Researcher: The target is a coenzyme Q-binding COQ10 START domain-containing protein from Pseudonocardiaceae, possibly just one domain of it: MTGARYRFRSSWLLPGTVPERVFDVVTDLAGYPKWWSDVRAVRRVDDDTAELVCRSRLPFRIVVRMHRDHQDERTGLMRVRLSGDLDGTLAGAVRAAGAGTLLEITQDVQARKELLRRFDTVARPLFRANHALMMRRGHRGLSAYLA

The starting binder is an antibody Fv: VH: QVQLQQSDAELVKPGASVKISCKASGYDITEDSIHWVKQKPEQGLEWIGYIAARNGKTKYNEKFKGKATLTADKSSSTAYMQLNSLTSEDSAVYFCKMGIVDYWGQGTTLTVSS VL: DIVMTQSQKFMSTSLGNRVSVTCKASQNILSNVAWFQQKPGQSPKTLIYSASIRASGVPDRFTGSGSGTDFTLTINNVQSEDLAEYFCQQEYITPWTFGGGTKLEIK

This is the structural model for those sequences.
Amino acid sequence: MTGARYRFRSSWLLPGTVPERVFDVVTDLAGYPKWWSDVRAVRRVDDDTAELVCRSRLPFRIVVRMHRDHQDERTGLMRVRLSGDLDGTLAGAVRAAGAGTLLEITQDVQARKELLRRFDTVARPLFRANHALMMRRGHRGLSAYLA
Amino acid sequence: QVQLQQSDAELVKPGASVKISCKASGYDITEDSIHWVKQKPEQGLEWIGYIAARNGKTKYNEKFKGKATLTADKSSSTAYMQLNSLTSEDSAVYFCKMGIVDYWGQGTTLTVSS
Amino acid sequence: DIVMTQSQKFMSTSLGNRVSVTCKASQNILSNVAWFQQKPGQSPKTLIYSASIRASGVPDRFTGSGSGTDFTLTINNVQSEDLAEYFCQQEYITPWTFGGGTKLEIK
Repeated sequence: MTGARYRFRSSWLLPGTVPERVFDVVTDLAGYPKWWSDVRAVRRVDDDTAELVCRSRLPFRIVVRMHRDHQDERTGLMRVRLSGDLDGTLAGAVRAAGAGTLLEITQDVQARKELLRRFDTVARPLFRANHALMMRRGHRGLSAYLA
Repeated sequence: QVQLQQSDAELVKPGASVKISCKASGYDITEDSIHWVKQKPEQGLEWIGYIAARNGKTKYNEKFKGKATLTADKSSSTAYMQLNSLTSEDSAVYFCKMGIVDYWGQGTTLTVSS
Repeated sequence: DIVMTQSQKFMSTSLGNRVSVTCKASQNILSNVAWFQQKPGQSPKTLIYSASIRASGVPDRFTGSGSGTDFTLTINNVQSEDLAEYFCQQEYITPWTFGGGTKLEIK
């Protein structure tokens, strides 16, 4: 049996940049450590697959493999399947928003028993709060990187 | 628990073709890709290419385009590498490995001799 | 192609010593390097990936460091079973490329 299921939605406004640039940066998985401090390492397995080592403020690492399912620059849509310490999907959509770009991120994931036993036996709010902080840091990092 | 079992050593004549197999057990190969590596004595390791078993997508080192053909069979959890138009320069040990996890096959020795 | 250079082809050390194997990339590869151990007659075994992350089951005495172009595999408290050849590999841009190897002899 796997652990708890989580659904997250984030909206990142990125002022002063065009959707094509945002799309290129967020689909370059090997580059994530350049702008997202919680992403400690990326190991590229093939053109469509990478393994990410993530560490937040919590005293453990999350290791996930991302498999590109859909990526269409013309529509600004992207989707990856996650496996490893988290199983599920992560989807992104970029679109113009005024003089900048809006990146919508949705995550539908299930935490594996082996990694997140503490979250299953302690509190879901702690995991959700940690995720929110990770996403806030990602938004801030990407904004700085694109500026 | 996870194992990559390669086919047995091959002794072949120049000009022939050979097909080396790499069977995964204890792991769903659609979760990863299978990479192939050539090792000649004293020359180290060369990456040949990969196949992503999920969708059959391949990528080759330019040095091996035309020489190697990578395929996979999801139902048997087996990846294959076919080597064509063999010469003595193809004599080597060939390894399969999972793209990211720490599992290598045991190696398949290919000897091309007249 | 990215060239991975291991300038030391041979190294000799004694049990219990600390040894460092170096690897230089021909361009910035961030931290996209892996280290492998290969014992005579065996397939390679992954020791380190992403420059500093130990693979599962690898003893703590193996550590990796570096970023950019210069990378180091350090073996602390060298053991007799560490008799092997050590290779670096970049995983940044295809074709993935390997260093020429460093053979470690233990007395």

Where does it sit?

Modeller: Across the target's strands at A41 to D46, E51, R65 and H67, the loop residues D47 and D48, and a helix bearing A30, G31 and K34. HC and LC mark the antibody's heavy and light chains, each numbered sequentially. All structures and binding outcomes here are computed estimates, and none has been measured.

Researcher: Is LC S50R a stronger binder than the starting design?

Modeller: No, it is predicted to be weaker. This CDR-L2 serine grazes target A41, V42 and R43, and with arginine the complex cannot be placed reliably. A long, positive side chain may be unwelcome beside R43.

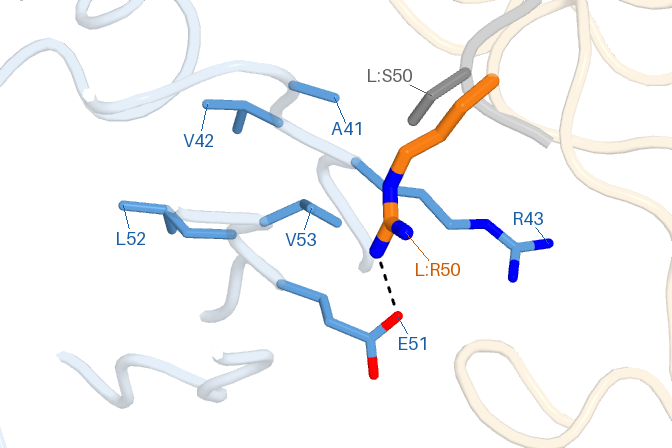
LC S50R near target A41, V42 and R43, with the old side chain gray, the new one orange and target residues blue. In every panel, a dashed line is a polar contact in that particular model; only those that persist from model to model count as bonds in the text.

Researcher: What's the binding outcome of LC S50G?

Modeller: No meaningful shift is predicted. Glycine only brushes target A41, while LC Y92 gains a backbone hydrogen bond to target R44. The serine side chain seems dispensable, but the starting design remains the current lead.

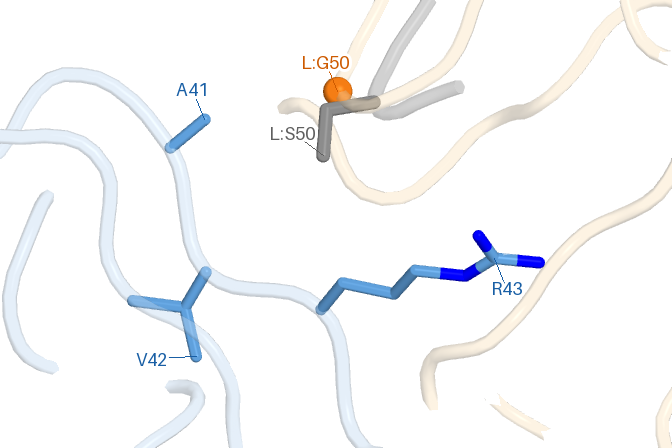
LC S50G beside target A41, V42 and R43.

Researcher: If HC A52Y+I100Q were built, would it beat the current lead?

Modeller: Probably not; it would fall far short. HC A52 in CDR-H2 skims target D46, and HC I100 in CDR-H3 rests against target V45 and R65. The variant has no dependable modelled position, so I cannot separate added bulk at one site from added polarity at the other.

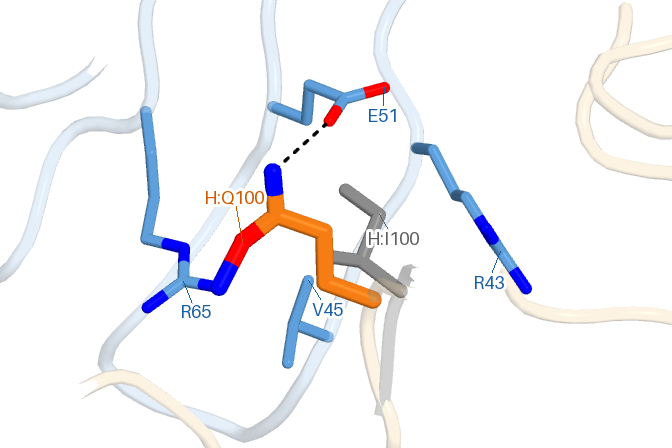
HC I100Q with target R43, V45, E51 and R65.

Researcher: Would HC G99P make the binder better?

Modeller: Probably yes, by a large margin. The CDR-H3 glycine hardly meets target R43 and V45, whereas proline packs against V45 and makes a backbone hydrogen bond to R43. HC Y50 also gains packing with target D47, and LC W96 with target R44 and V45. Proline's ring may hold the loop in a suitable shape while adding nonpolar surface. This becomes the current lead.

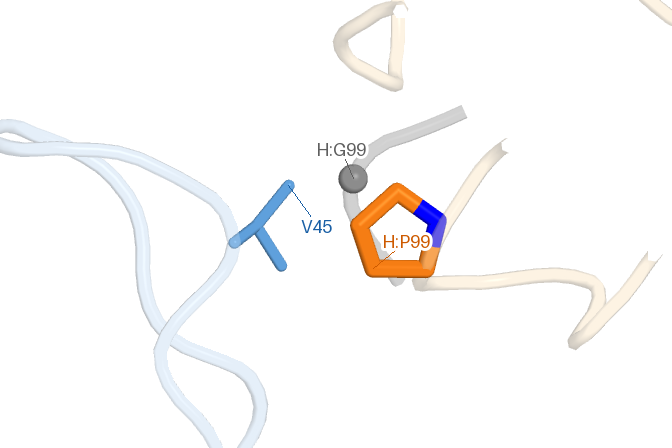
HC G99P next to target V45.

Researcher: How does HC E31Q+I100D stack up against the current lead?

Modeller: Far behind it in predicted binding. In CDR-H1, HC 31 trades a salt bridge to target R81 and a hydrogen bond to S83 for a backbone bond to R65. HC D100 pairs with target R65 but leaves V45 and sits near the like-charged E51. LC W96 loses its packing too. Either mutation could be responsible.

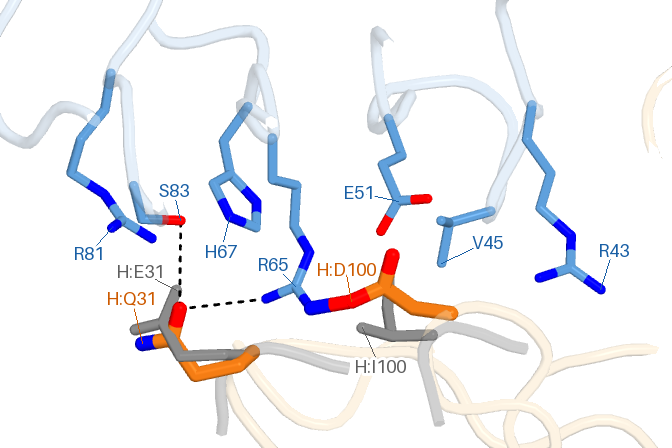
HC E31Q+I100D among target V45, E51, R65, R81 and S83.

Researcher: What happens to binding with LC L30W?

Modeller: It probably stays level. In CDR-L1, tryptophan leans on target K34 just as leucine does, and LC W96 slips off target V45. The larger ring finds no new partner, and the current lead stands.

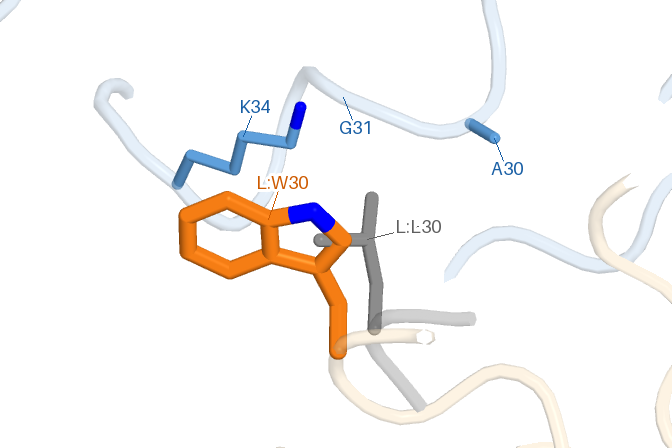
LC L30W beside target A30, G31 and K34.

Researcher: Is LC S50E+Y92L stronger than the current lead?

Modeller: No, it is expected to be much weaker. Glutamate lies against target A41, V42 and R43 but gives up the serine's hydrogen bond to the V42 backbone. In CDR-L3, leucine loses the tyrosine's packing on target A30 and its backbone bond to R44. Crowding at LC 50 is plausible, though this pair cannot establish it.

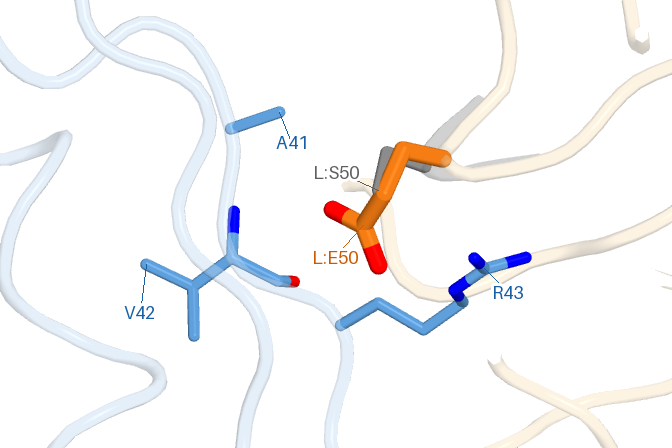
LC S50E with target A41, V42 and R43.

Researcher: What's the outcome of HC E31D+LC Y49R?

Modeller: A predicted reduction in binding. The shorter HC D31 keeps the salt bridge to target R81 but loses the bond to S83. LC 49, a framework position, still contacts target R43, and arginine adds a salt bridge to E51. It also brings positive charge close to R43, which may offset that gain.

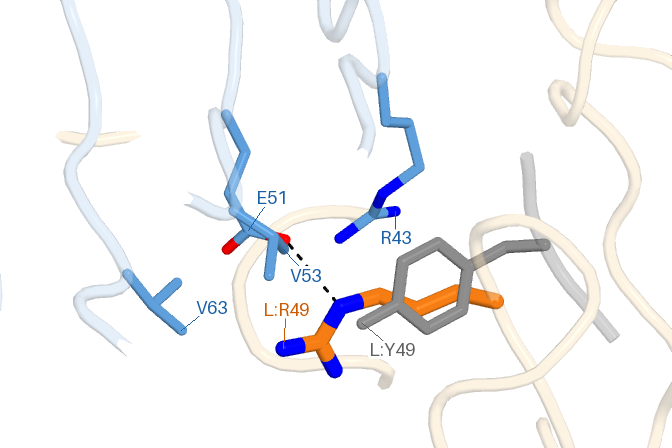
LC Y49R near target R43, E51 and V53.

Researcher: Would LC S31R+W96F beat the current lead?

Modeller: Probably not; it would fall short. LC 31 goes from no stable contact to brushing target R40. In CDR-L3, phenylalanine scarcely reaches target R44 and V45, which tryptophan packs against. The smaller ring is a plausible cause, but it is not tested alone.

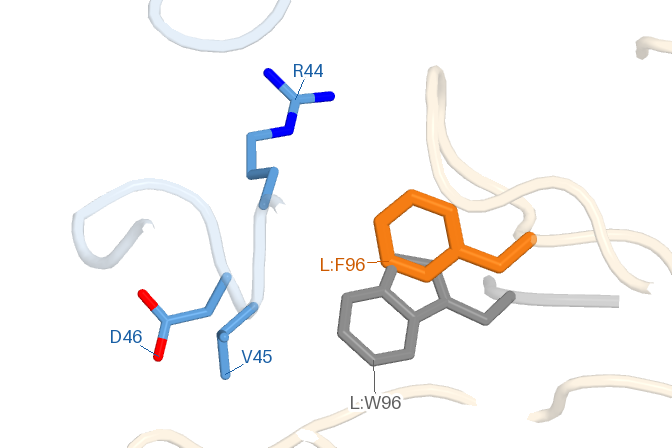
LC W96F with target R44, V45 and D46.

Researcher: Would HC S33V+LC E91F improve the binder?

Modeller: Probably not; it looks far worse, with no trustworthy arrangement of the complex. HC S33 hydrogen-bonds to the target's V45 backbone and lies against D46, while LC E91 sits at the edge of target R43 and R44. Valine removes a hydroxyl, and phenylalanine removes a negative charge near arginines. Either could matter.

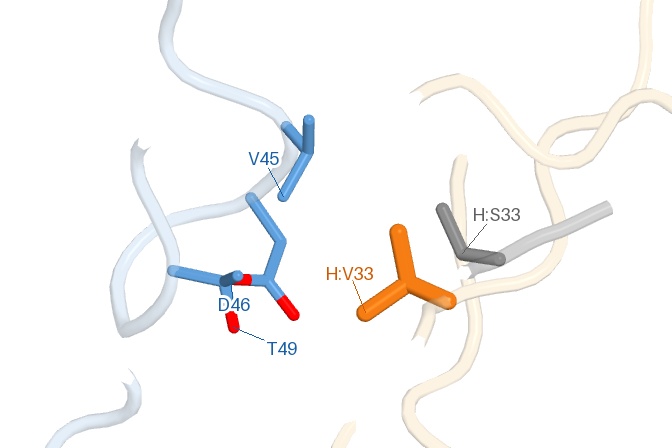
HC S33V beside target V45, D46 and T49.

Researcher: How does HC I100Y+LC E91D compare with the current lead?

Modeller: Behind it, by prediction. Tyrosine keeps the packing against target V45, E51 and R65 and adds a backbone bond to R43. Aspartate, like glutamate, only grazes target R43 and R44. These contacts don't explain the drop.

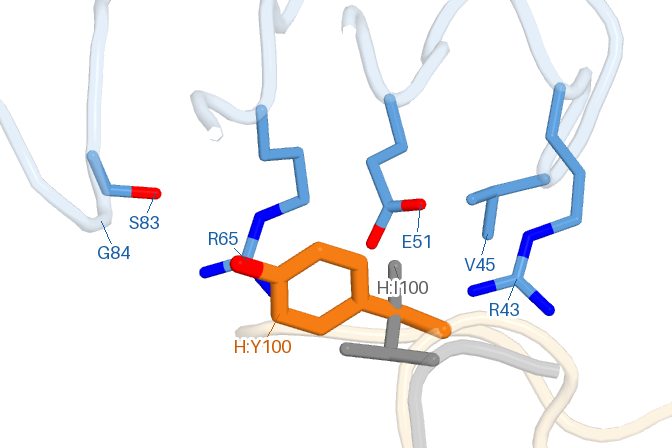
HC I100Y with target R43, V45, E51 and R65.

Researcher: What happens to binding with LC Y92D?

Modeller: It probably stays level, so the current lead is kept. Aspartate loses the packing on target A30 and the backbone bond to R44, apparently at little cost. That makes LC S50E the likelier culprit in the S50E+Y92L round, although leucine and aspartate may behave differently.

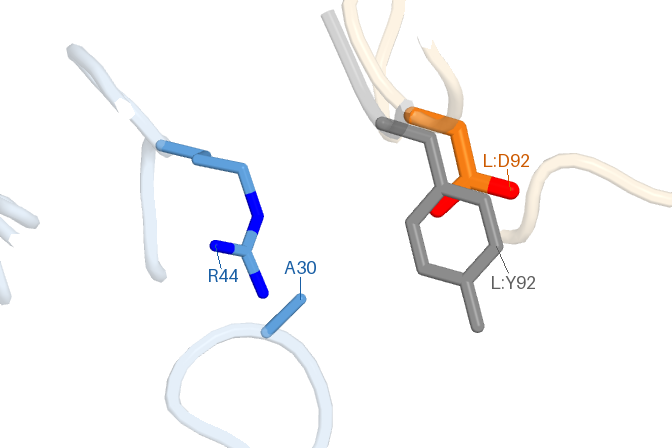
LC Y92D near target A30 and R44.

Researcher: Is LC N32I stronger than the current lead?

Modeller: Yes, it is predicted to be stronger. The CDR-L1 asparagine barely reaches target A30 and V42, whereas isoleucine settles against V42. A hydrophobic side chain seems to suit this nonpolar patch better than an amide. The mutation is carried forward.

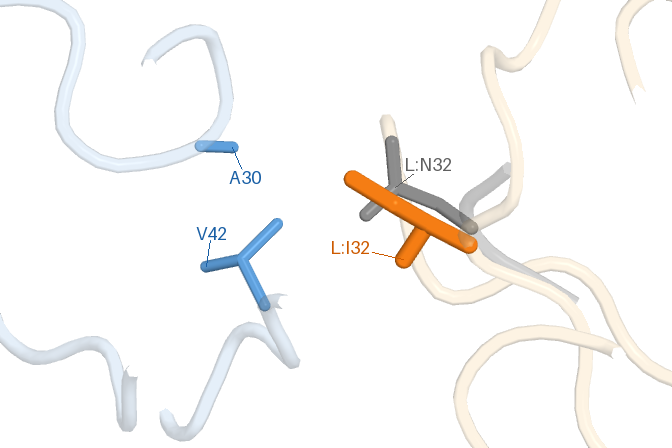
LC N32I beside target A30 and V42.

Researcher: What's the outcome of LC L30Y+I32L?

Modeller: A predicted improvement, and both are kept. Leucine at LC 30 packs only against target K34; tyrosine also covers A30 and G31 and hydrogen-bonds to D28. LC 32 shifts from target V42 to A30 and R44. Together they cover more of the helix, though the credit cannot be divided.

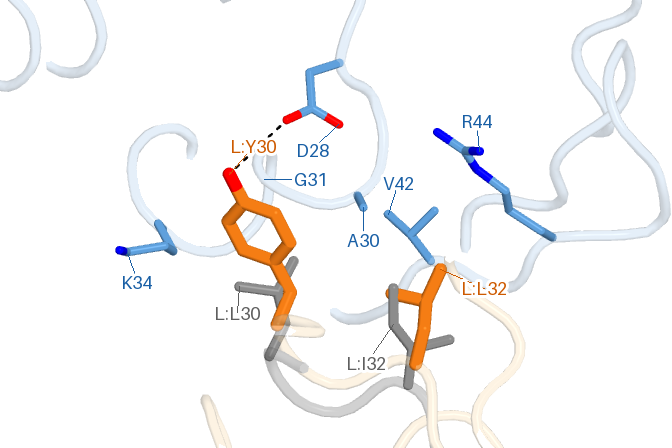
LC L30Y+I32L with target D28, A30, G31, K34, V42 and R44.

Researcher: Would HC D32Q+LC Y30W beat the current lead?

Modeller: Most likely, yes, and it becomes the current lead. Tryptophan keeps the tyrosine's contacts with target D28, A30, G31 and K34. In CDR-H1, HC 32 goes from brushing target V45 to brushing R65 as well. Nearby, HC E31 swaps its bond to target S83 for a backbone bond to R65, and HC I100 moves from R65 toward R43 and E51. No single contact clearly explains the gain.

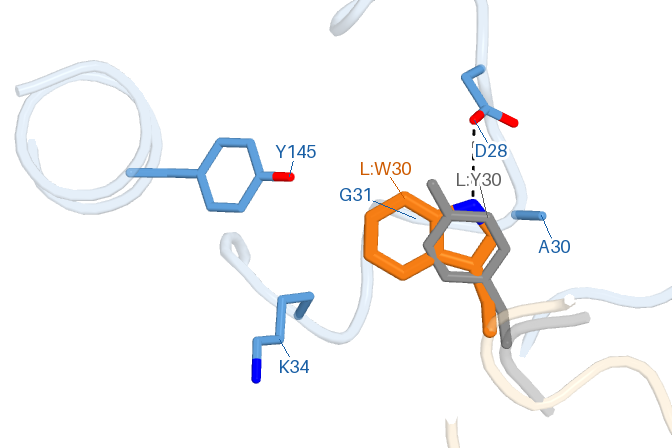
LC Y30W against target D28, A30, G31, K34 and Y145.

Researcher: Would LC W30Y make the binder better?

Modeller: Probably not; it looks worse. Tyrosine contacts the same target residues, though HC E31 loses its backbone bond to target R65. This reversal isolates a benefit from tryptophan, which stays. Since LC L30W is neutral earlier, its broader ring may help only in the changed surroundings, perhaps with leucine at LC 32.

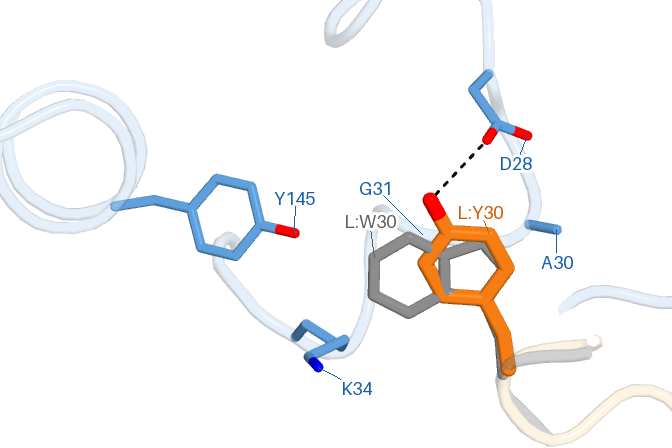
LC W30Y against target D28, A30, G31, K34 and Y145.

Researcher: How does HC Y27W+I100R stack up against the current lead?

Modeller: Roughly level in predicted binding, so neither is kept. HC 27 in CDR-H1 loses its faint contact with target R65. HC R100 gains a salt bridge to target E51 but leaves R43 and V45 and approaches the positive R65. HC D102 also loses its salt bridge to target R43. The gains and losses may cancel.

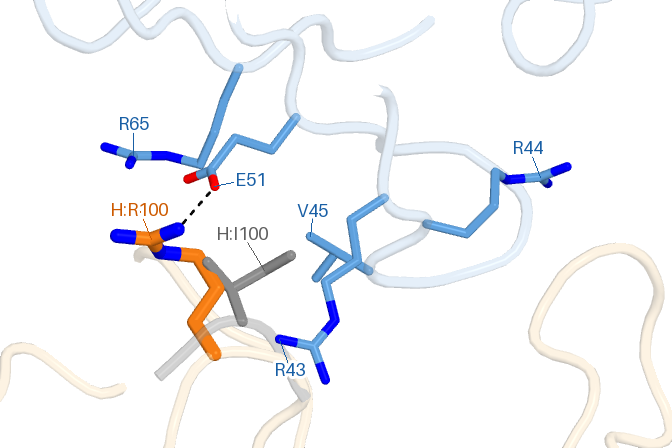
HC I100R among target R43, V45, E51 and R65.

Researcher: Which design is best overall?

Modeller: The one with HC D32Q+G99P and LC L30W+N32L, confidently modelled and predicted to bind far better than the start: VH: QVQLQQSDAELVKPGASVKISCKASGYDITEQSIHWVKQKPEQGLEWIGYIAARNGKTKYNEKFKGKATLTADKSSSTAYMQLNSLTSEDSAVYFCKMPIVDYWGQGTTLTVSS VL: DIVMTQSQKFMSTSLGNRVSVTCKASQNIWSLVAWFQQKPGQSPKTLIYSASIRASGVPDRFTGSGSGTDFTLTINNVQSEDLAEYFCQQEYITPWTFGGGTKLEIK

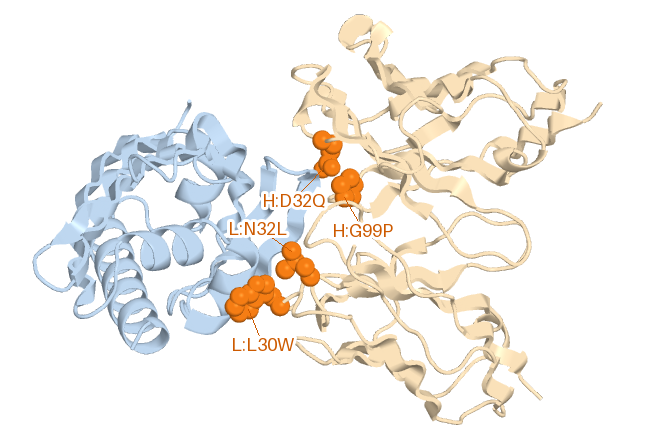
The whole final complex, with the target pale blue, the binder pale orange and side chains that differ from the start as orange spheres.

Researcher: So what does this target want from a binder?

Modeller: The predictions favor proline at HC 99 against target V45, an aliphatic residue at LC 32, and with it tryptophan at LC 30, covering the helix and bonding to target D28. HC I100, LC Y49 and LC W96 supply further packing along target R43 to V45.

Charged and polar partners surround that core. HC D102 and LC E91 pair with target R43, HC K59 and K57 with target D47 and D48, and HC S33, H35 and Y50 hydrogen-bond along target V45 to D47. Their roles rest mainly on modelled contacts.

The predictions favor keeping LC 50 small, while LC 92 tolerates aspartate. They argue for caution about shrinking LC W96 or replacing HC S33 and LC E91, though that evidence comes from paired mutations. Avoid counting on a new salt bridge around target R43, E51 and R65: each one introduced there also meets a like charge, and none of those variants is predicted to bind better.